A minibinder for a strand, two loops and a helix of Peptidase P60

The surface that this binder covered on Peptidase P60, a protein from Hyphomicrobiales, ran from a pair of loops across some strands to a short helix. Valines and prolines lay toward the middle, with charged side chains around the edges.

Target sequence: MMDRADPARVIAVARSFLATPYRHQASCPGAGADCLGLVRAVWRDIVGPEPEGFRAYARDWAETLGEERLMDLARRHLLPRSGAAEPGDILLLRWRRGLPASHLVILCGPSVIIHAADPVGVVAVPLGPWKKRIAGVFSFPARSVPRHPS

Starting binder, 91 residues: MSKEELARKLMEALKEALENEGKSPKEAIKEAAEKFYEGFGISPSKVKIEVEKDEDGIWQVDVVSKNPEVSSEMVMNLLIHAMAQVGIVYQ

Predicted structure:
């Protein structure tokens, strides 16, 4: 099991992306991002090169509608958290019962999230209206230390 | 009218309704959502907008639309953002 990334660093990086415009399928801080694109950008800063699954999902999201593809992606690459969400965590949201979970936000204070909101962009908003929609809680893994450099 | 211009108008309408017209959060949110859909030429009769305060006192919004061109998720996301900007949530 991988250790979690430092929550303070996650929060600082996420805040550095505020005001990035919304762009579907993008992950370019300052220029454009969607909800997964924000998480991907934080990943690249904190963890390292992003998994191919993130890039593949971003390219093909329309073909994955109606399934729990984002939940599966999160479970595959992020660290599931038990218990209450804490600052630095990633919250996966489901808009309504019967729909697949489809939105990602980053908890950046005890009651504040940062997310890329279509069409507003990357913004900080209160957690409260989102709490009933949380379908999963995850954290970023820590950067791996090479074991056997050749 | 672009999606971005309609979103800005939604946020302005919500703020005006709450701050200057004295409307309840329920009325203001519902009207703002209806105006947003009308901006796309979508009749309010083709959209179901439910606005309720939950047991924790937090306003919850659910939007169901039969029009695939305007995502319900985007509209809910935008409404919740706008509510936060004007302080509706009362956490």
């Amino acid at each position: 099991m991988m250790d979690r990334a430092d929550p303070a660093r996650v929060i600082a990086v996420a805040r550095s992306f505020l005001a990035t415009p919304y762009r579907h399928q993008a992950s370019c801080p300052g220029a454009g991002a969607d909800c997964l694109g924000l998480v991907r950008a934080v990943w690249r800063d904190i963890v390292g090169p992003e998994p191919e699954g993130f890039r593949a999902y971003a390219r093909d999201w329309a073909e994955t509608l109606g399934e729990e593809r984002l939940m599966d992606l999160a479970r595959r690459h992020l660290l599931p958290r038990s218990g209450a969400a804490e600052p630095g965590d990633i919250l996966l949201l489901r808009w309504r019962r019967g729909l697949p979970a489809s939105h990602l936000v980053i908890l950046c204070g005890p009651s504040v999230i940062i997310h890329a909101a279509d069409p507003v962009g990357v913004v900080a908003v209160p957690l409260g209206p989102w709490k009933k929609r949380i379908a999963g809680v995850f954290s970023f893994p820590a950067r791996s230390v090479p074991r056997h450099p050749s | 009218m672009s999606k971005e211009e309609l979103a800005r108008k939604l946020m302005e309408a919500l703020k005006e309704a709450l701050e200057n017209e004295g409307k309840s959060p329920k009325e203001a949110i519902k009207e703002a959502a209806e105006k947003f859909y009308e901006g796309f030429g979508i009749s309010p009769s083709k959209v179901k907008i439910e606005v309720e305060k939950d047991e924790d006192g937090i306003w919850q919004v659910d939007v169901v639309s039969k029009n695939p061109e305007v995502s319900s998720e985007m509209v809910m996301n935008l409404l919740i953002h706008a509510m936060a900007q004007v302080g509706i949530v009362y956490q």

All structures here were computed, and every effect on binding was a prediction from the modelled interface, not a measurement.

At the start, the binder's third helix lay across the target's Trp95, Pro119, Val120, Val123, Pro126, Pro129 and Trp130. Its first helix reached the loop holding the target's Asp118 and Pro119, while its second strand made backbone hydrogen bonds to the target's Arg96 and Arg133. Each candidate was built on the working design, the best one so far, and compared with it.

With H81Y in place, the binder was predicted to bind the target better. His81, in the third helix, had rested against the target's Val120 and Val123, and tyrosine kept both partners. Its larger ring may have covered these nonpolar side chains more fully. Elsewhere, the binder's Gln60 and Asn77 gained hydrogen bonds to the target backbone at Gly128 and Asp118, respectively, and its Asp62 formed a salt bridge with Arg96. This became the working design.

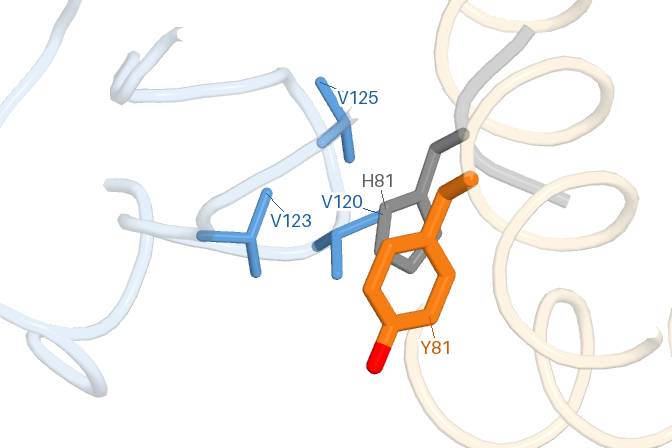
H81Y beside the target's Val120, Val123 and Val125, with the old side chain in gray, the new one in orange and target residues in blue. The close-ups each come from a single predicted structure, whose polar contacts are dashed; the text counts only contacts that most of the models share.

I58K/Q60I/I80F/Y90D made the predicted binding far worse. On the binder's second strand, Ile58 had lain against the target's Gly128 and Pro129, whereas lysine brought a positive charge near the target's Lys131. Ile60 could not make glutamine's hydrogen bond to Gly128. Phe80 stayed against Pro129 and Trp130, Asp90 met Gly128, and the binder's Glu55 lost its salt bridge to Lys132. Charge repulsion and lost polar contacts were plausible causes, though no substitution was isolated.

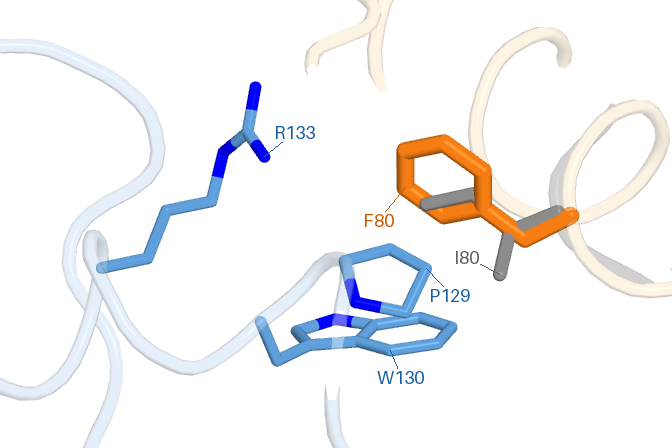
I80F with the target's Pro129, Trp130 and Arg133.

Bearing I80Y alone, the binder was expected to bind with about unchanged strength. Like isoleucine, the tyrosine sat against the target's Pro129 and Trp130, and it added a hydrogen bond to Arg133. However, the binder's Gln60 lost its bond to Gly128 and its Asp62 lost the bridge to Arg96, perhaps cancelling the gain. The working design kept Ile80.

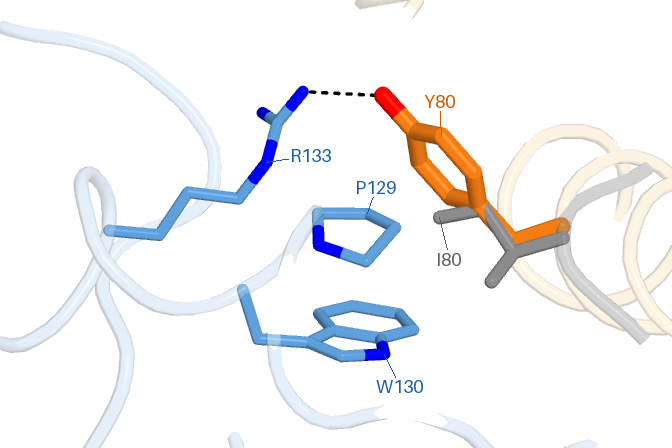
I80Y with the target's Pro129, Trp130 and Arg133.

Variant L78F behaved as a weaker binder in the prediction. Leu78, in the third helix, had nestled against the target's Pro119, which phenylalanine only grazed. The binder's Gln60 also lost its hydrogen bond to Gly128. A rigid ring probably fitted this spot less well than leucine, which was retained.

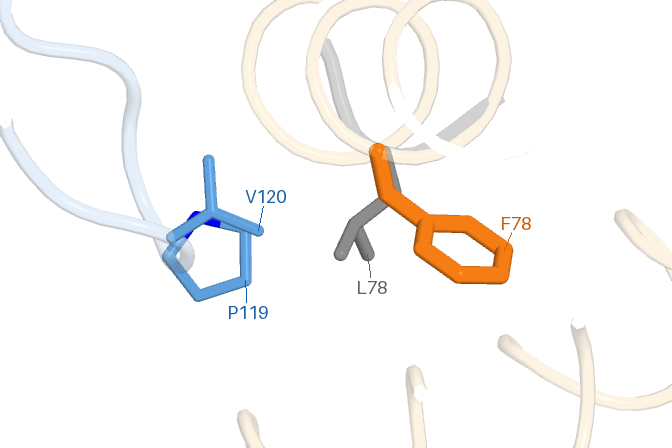
L78F near the target's Pro119 and Val120.

With K3A in place, modelled binding improved. Lys3, in the first helix, had formed a salt bridge with the target's Asp118 and touched Pro119. Alanine kept only the proline contact, while the binder's Leu78 now reached Val120. An exposed salt bridge can be worth little, since water competes for both charges, and the smaller residue may have let the helices settle closer. K3A was carried forward.

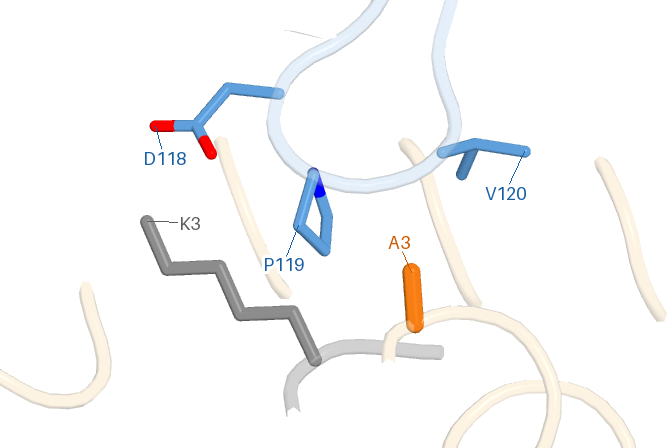
K3A with the target's Asp118, Pro119 and Val120.

M74Q made no appreciable difference to predicted binding. Met74, in the third helix, had leaned on the target's Pro119. Glutamine preserved that contact and also touched and hydrogen-bonded to Asp118. The new bond may only have repaid the cost of taking polar groups out of water, and the working design stayed as it was.

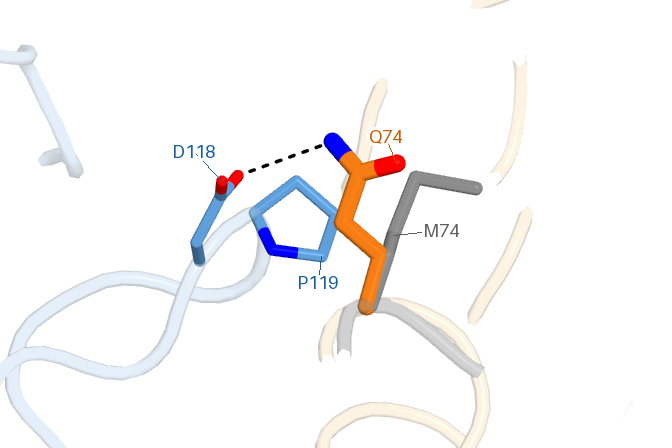
M74Q with the target's Asp118 and Pro119.

Bearing L6M/I58V/M74Q/A84D, the binder was predicted to bind more strongly. Leu6 in the first helix had made no lasting contact, but methionine reached the target's Pro119. Val58 kept isoleucine's contacts with Gly128 and Pro129, Gln74 again bonded to Asp118, and Asp84 lay against Pro126 as alanine had. Because M74Q alone had been neutral, the gain probably involved the other substitutions or their combination, with fuller coverage of Pro119 one possibility. All four entered the working design.

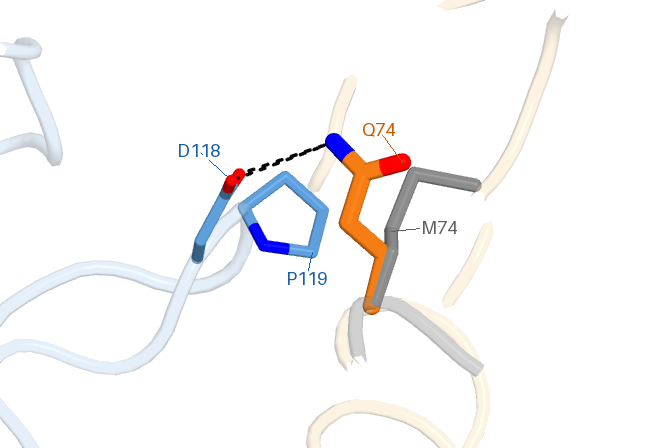
M74Q, one substitution in this candidate, with the target's Asp118 and Pro119.

Variant N67A was computed to be roughly equivalent to the working design. Neither asparagine nor alanine at this binder loop position held any contact with the target, consistent with the lack of effect. The substitution was not kept.

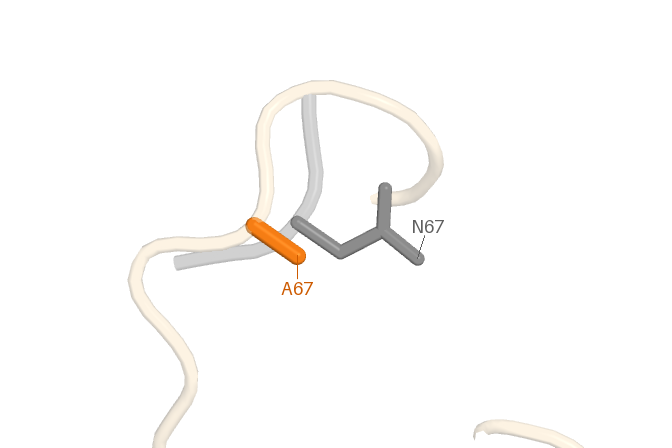
N67A, with no target residue close enough to be drawn.

With E73Y/Q74T/L78M/I80V in place, all in the third helix, predicted binding was far worse. Glu73 had touched the target's Trp95 and formed a salt bridge with Arg96, and tyrosine traded both for contact and a hydrogen bond with His103. Thr74 preserved glutamine's interactions, and Val80 stayed against Pro129 and Trp130, but Met78 touched Pro119 without reaching Val120. Losing the hold on the Trp95 loop and thinning the nonpolar contact could both have contributed.

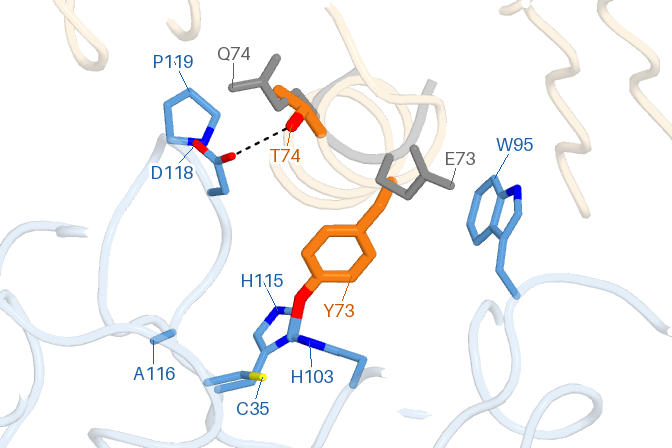
E73Y and Q74T with target residues including Trp95, His103, Asp118 and Pro119.

M83E made the binder far worse in the model. Neither side chain at this third-helix position had a persistent target contact. Elsewhere, the binder's Asn77 stopped pressing against Asp118 and its Gln60 gained contact with Pro129, shifts that hardly explained so large a drop. Methionine may have supported the binder's own fold, where a charge would be costly.

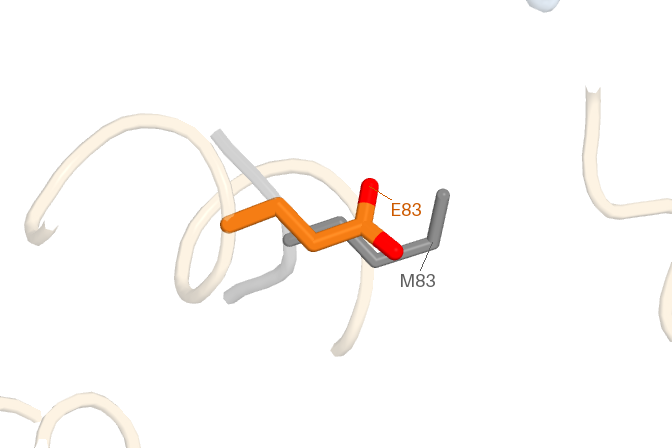
M83E, with no target residue near enough to be shown.

Bearing A3K/M6F/V58I/Y81H, the binder was expected to bind far less strongly. Lys3 touched the target's Pro119 without recovering its salt bridge, and Phe6 lost methionine's contact with that proline. Ile58 matched valine's contacts, while His81 kept Val120 but not Val123. The binder's Leu78 also lost Val120, and its Glu73 lost the bridge to Arg96. The result was consistent with undoing two earlier gains, at positions 3 and 81, although their shares could not be separated.

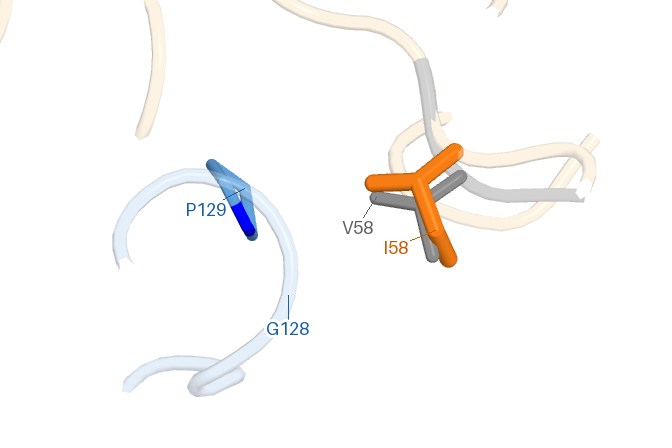
V58I with the target's Gly128 and Pro129.

Variant D62N/Q74F/N77T/Y81N behaved as a much poorer binder in the prediction. Asp62, by then paired with the target's Arg133, lost that salt bridge on becoming neutral. Phe74 touched Asp118 but gave up glutamine's hydrogen bond and its contact with Pro119. Thr77 lacked asparagine's bond to the Asp118 backbone and only brushed Ala117, and the small, polar Asn81 scarcely reached the valines. Together these losses probably loosened the center of the interface.

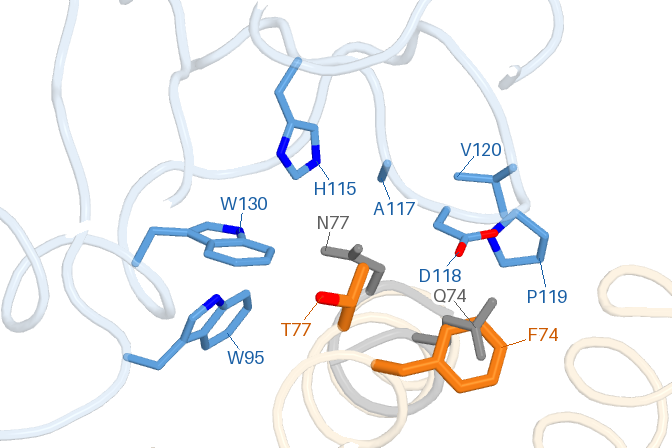
N77T and Q74F with target residues including Trp95, Ala117, Asp118, Pro119 and Val120.

With Q60N/S72L/I80M/Y90M in place, the binder was predicted to bind far worse. Asn60, one carbon shorter than glutamine, missed the hydrogen bond to the target's Gly128. Leu72, like serine, only skimmed the Arg96 loop, and Met80 kept isoleucine's partners. Met90 added Pro129 to tyrosine's contact with Pro126, but the binder's neighboring Val89 lost both prolines. Its Glu73 also lost the Arg96 bridge and lay near the like-charged Asp118. Any of these changes might have mattered.

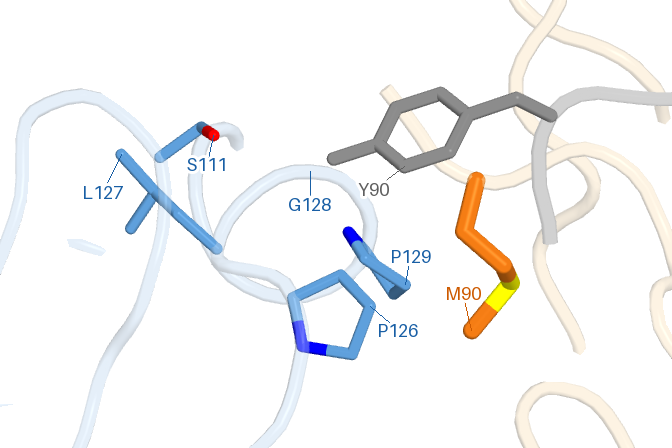
Y90M with the target's Ser111, Pro126, Leu127, Gly128 and Pro129.

K30E weakened the computed binding. Position 30, in the binder's second helix, had no sustained target contact with either residue. Elsewhere, the binder's Glu73 exchanged its Arg96 salt bridge for a hydrogen bond to Trp95, and its Met76 gained contact with Trp130 and Arg133. The charge reversal presumably acted indirectly, by a route the contacts did not reveal.

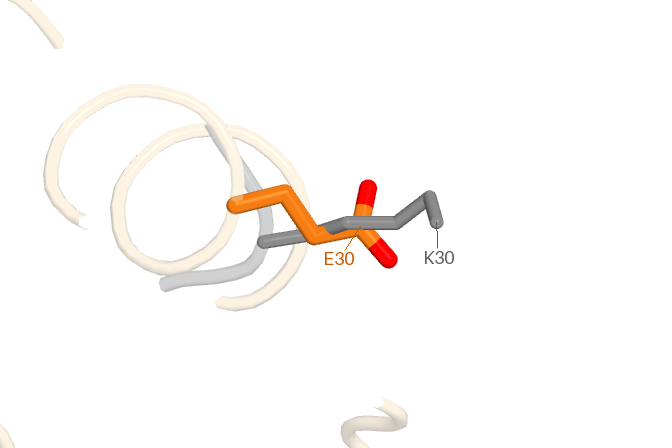
K30E, with no target residue close enough to appear.

Bearing A7T, the binder had about the same predicted affinity. Ala7, in the first helix, had touched the target's Pro119 in the starting design but no longer did so reliably, and neither did threonine. The working design kept alanine.

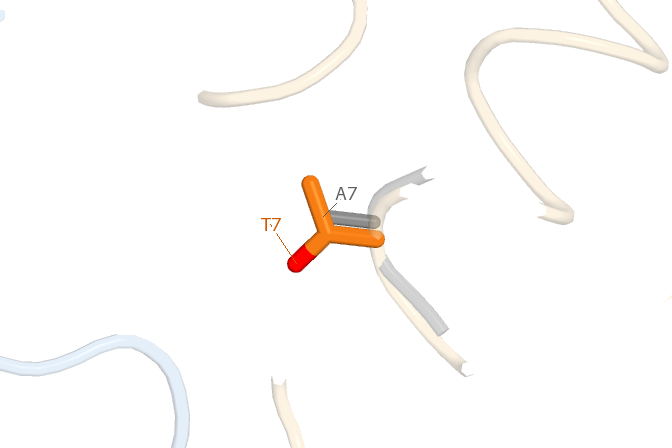
A7T, with no target residue within drawing range.

Variant D54L/D62E/Q74R/D84H was modelled as a far weaker binder. Leu54 lost aspartate's faint contact with the target's Lys132, and Glu62, despite keeping the charge, failed to preserve the salt bridge to Arg133. Arg74 formed a salt bridge with Asp118, and His84 touched Val125 as well as Pro126. Meanwhile the binder's Glu55 lost Lys132, Val58 lost Pro129 and Gln60 lost Gly128. The weakened grip on the target's helix seemed to outweigh the new contacts.

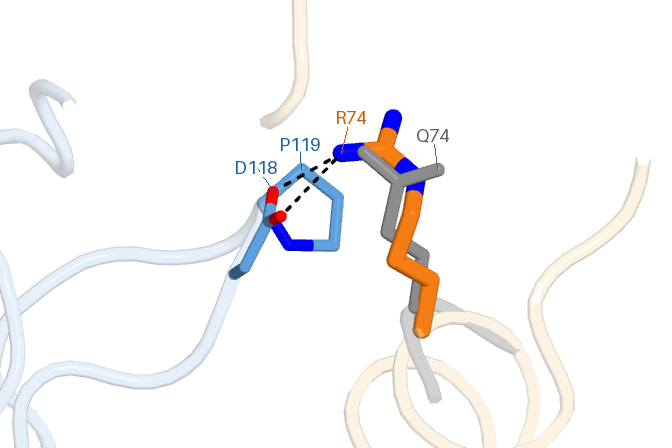
Q74R with the target's Asp118 and Pro119.

The best design overall therefore carried K3A/L6M/I58V/M74Q/H81Y/A84D. It was predicted to bind far better than the starting design, with a confidently modelled interface.

Final binder: MSAEEMARKLMEALKEALENEGKSPKEAIKEAAEKFYEGFGISPSKVKIEVEKDEDGVWQVDVVSKNPEVSSEQVMNLLIYAMDQVGIVYQ

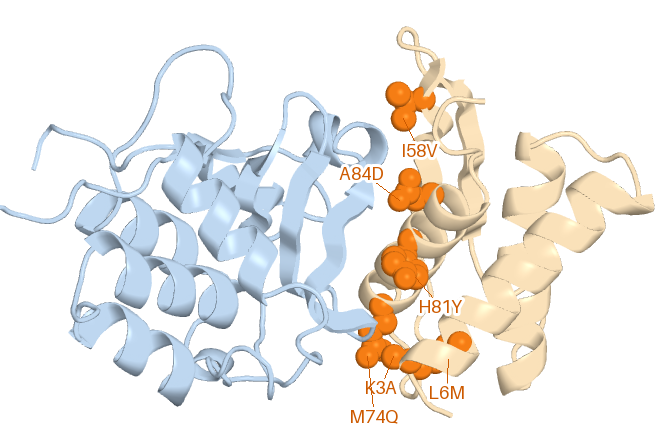
The whole final complex, with the target in pale blue, the binder in pale orange and side chains that differ from the start as orange spheres.

For this target, the predictions favored close nonpolar coverage of Pro119 and the nearby valines. The clearest preferences on the binder were tyrosine over histidine at position 81, against Val120 and Val123, alanine over lysine at position 3, and leucine over phenylalanine at position 78. Met6 added to that coverage, though it was favored only as part of a group. Against the target's Pro129 and Trp130, binder position 80 accepted isoleucine or tyrosine, while position 74 accepted methionine or glutamine beside Pro119.

Around this center, the best model used the binder's Asn77 and Gln60 for hydrogen bonds to the target backbone, and its Glu55, Asp62 and Glu73 to meet Lys132, Arg133 and Arg96, respectively. Replacements of Gln60, Asp62, Glu73 and Asn77 came only within poorly predicted combinations, so keeping them was the cautious reading, as was avoiding a positive charge at position 58 near the target's Lys131. The predictions also argued against glutamate at binder positions 30 and 83, although neither touched the target, and against assuming that an extra hydrogen bond or salt bridge would strengthen binding.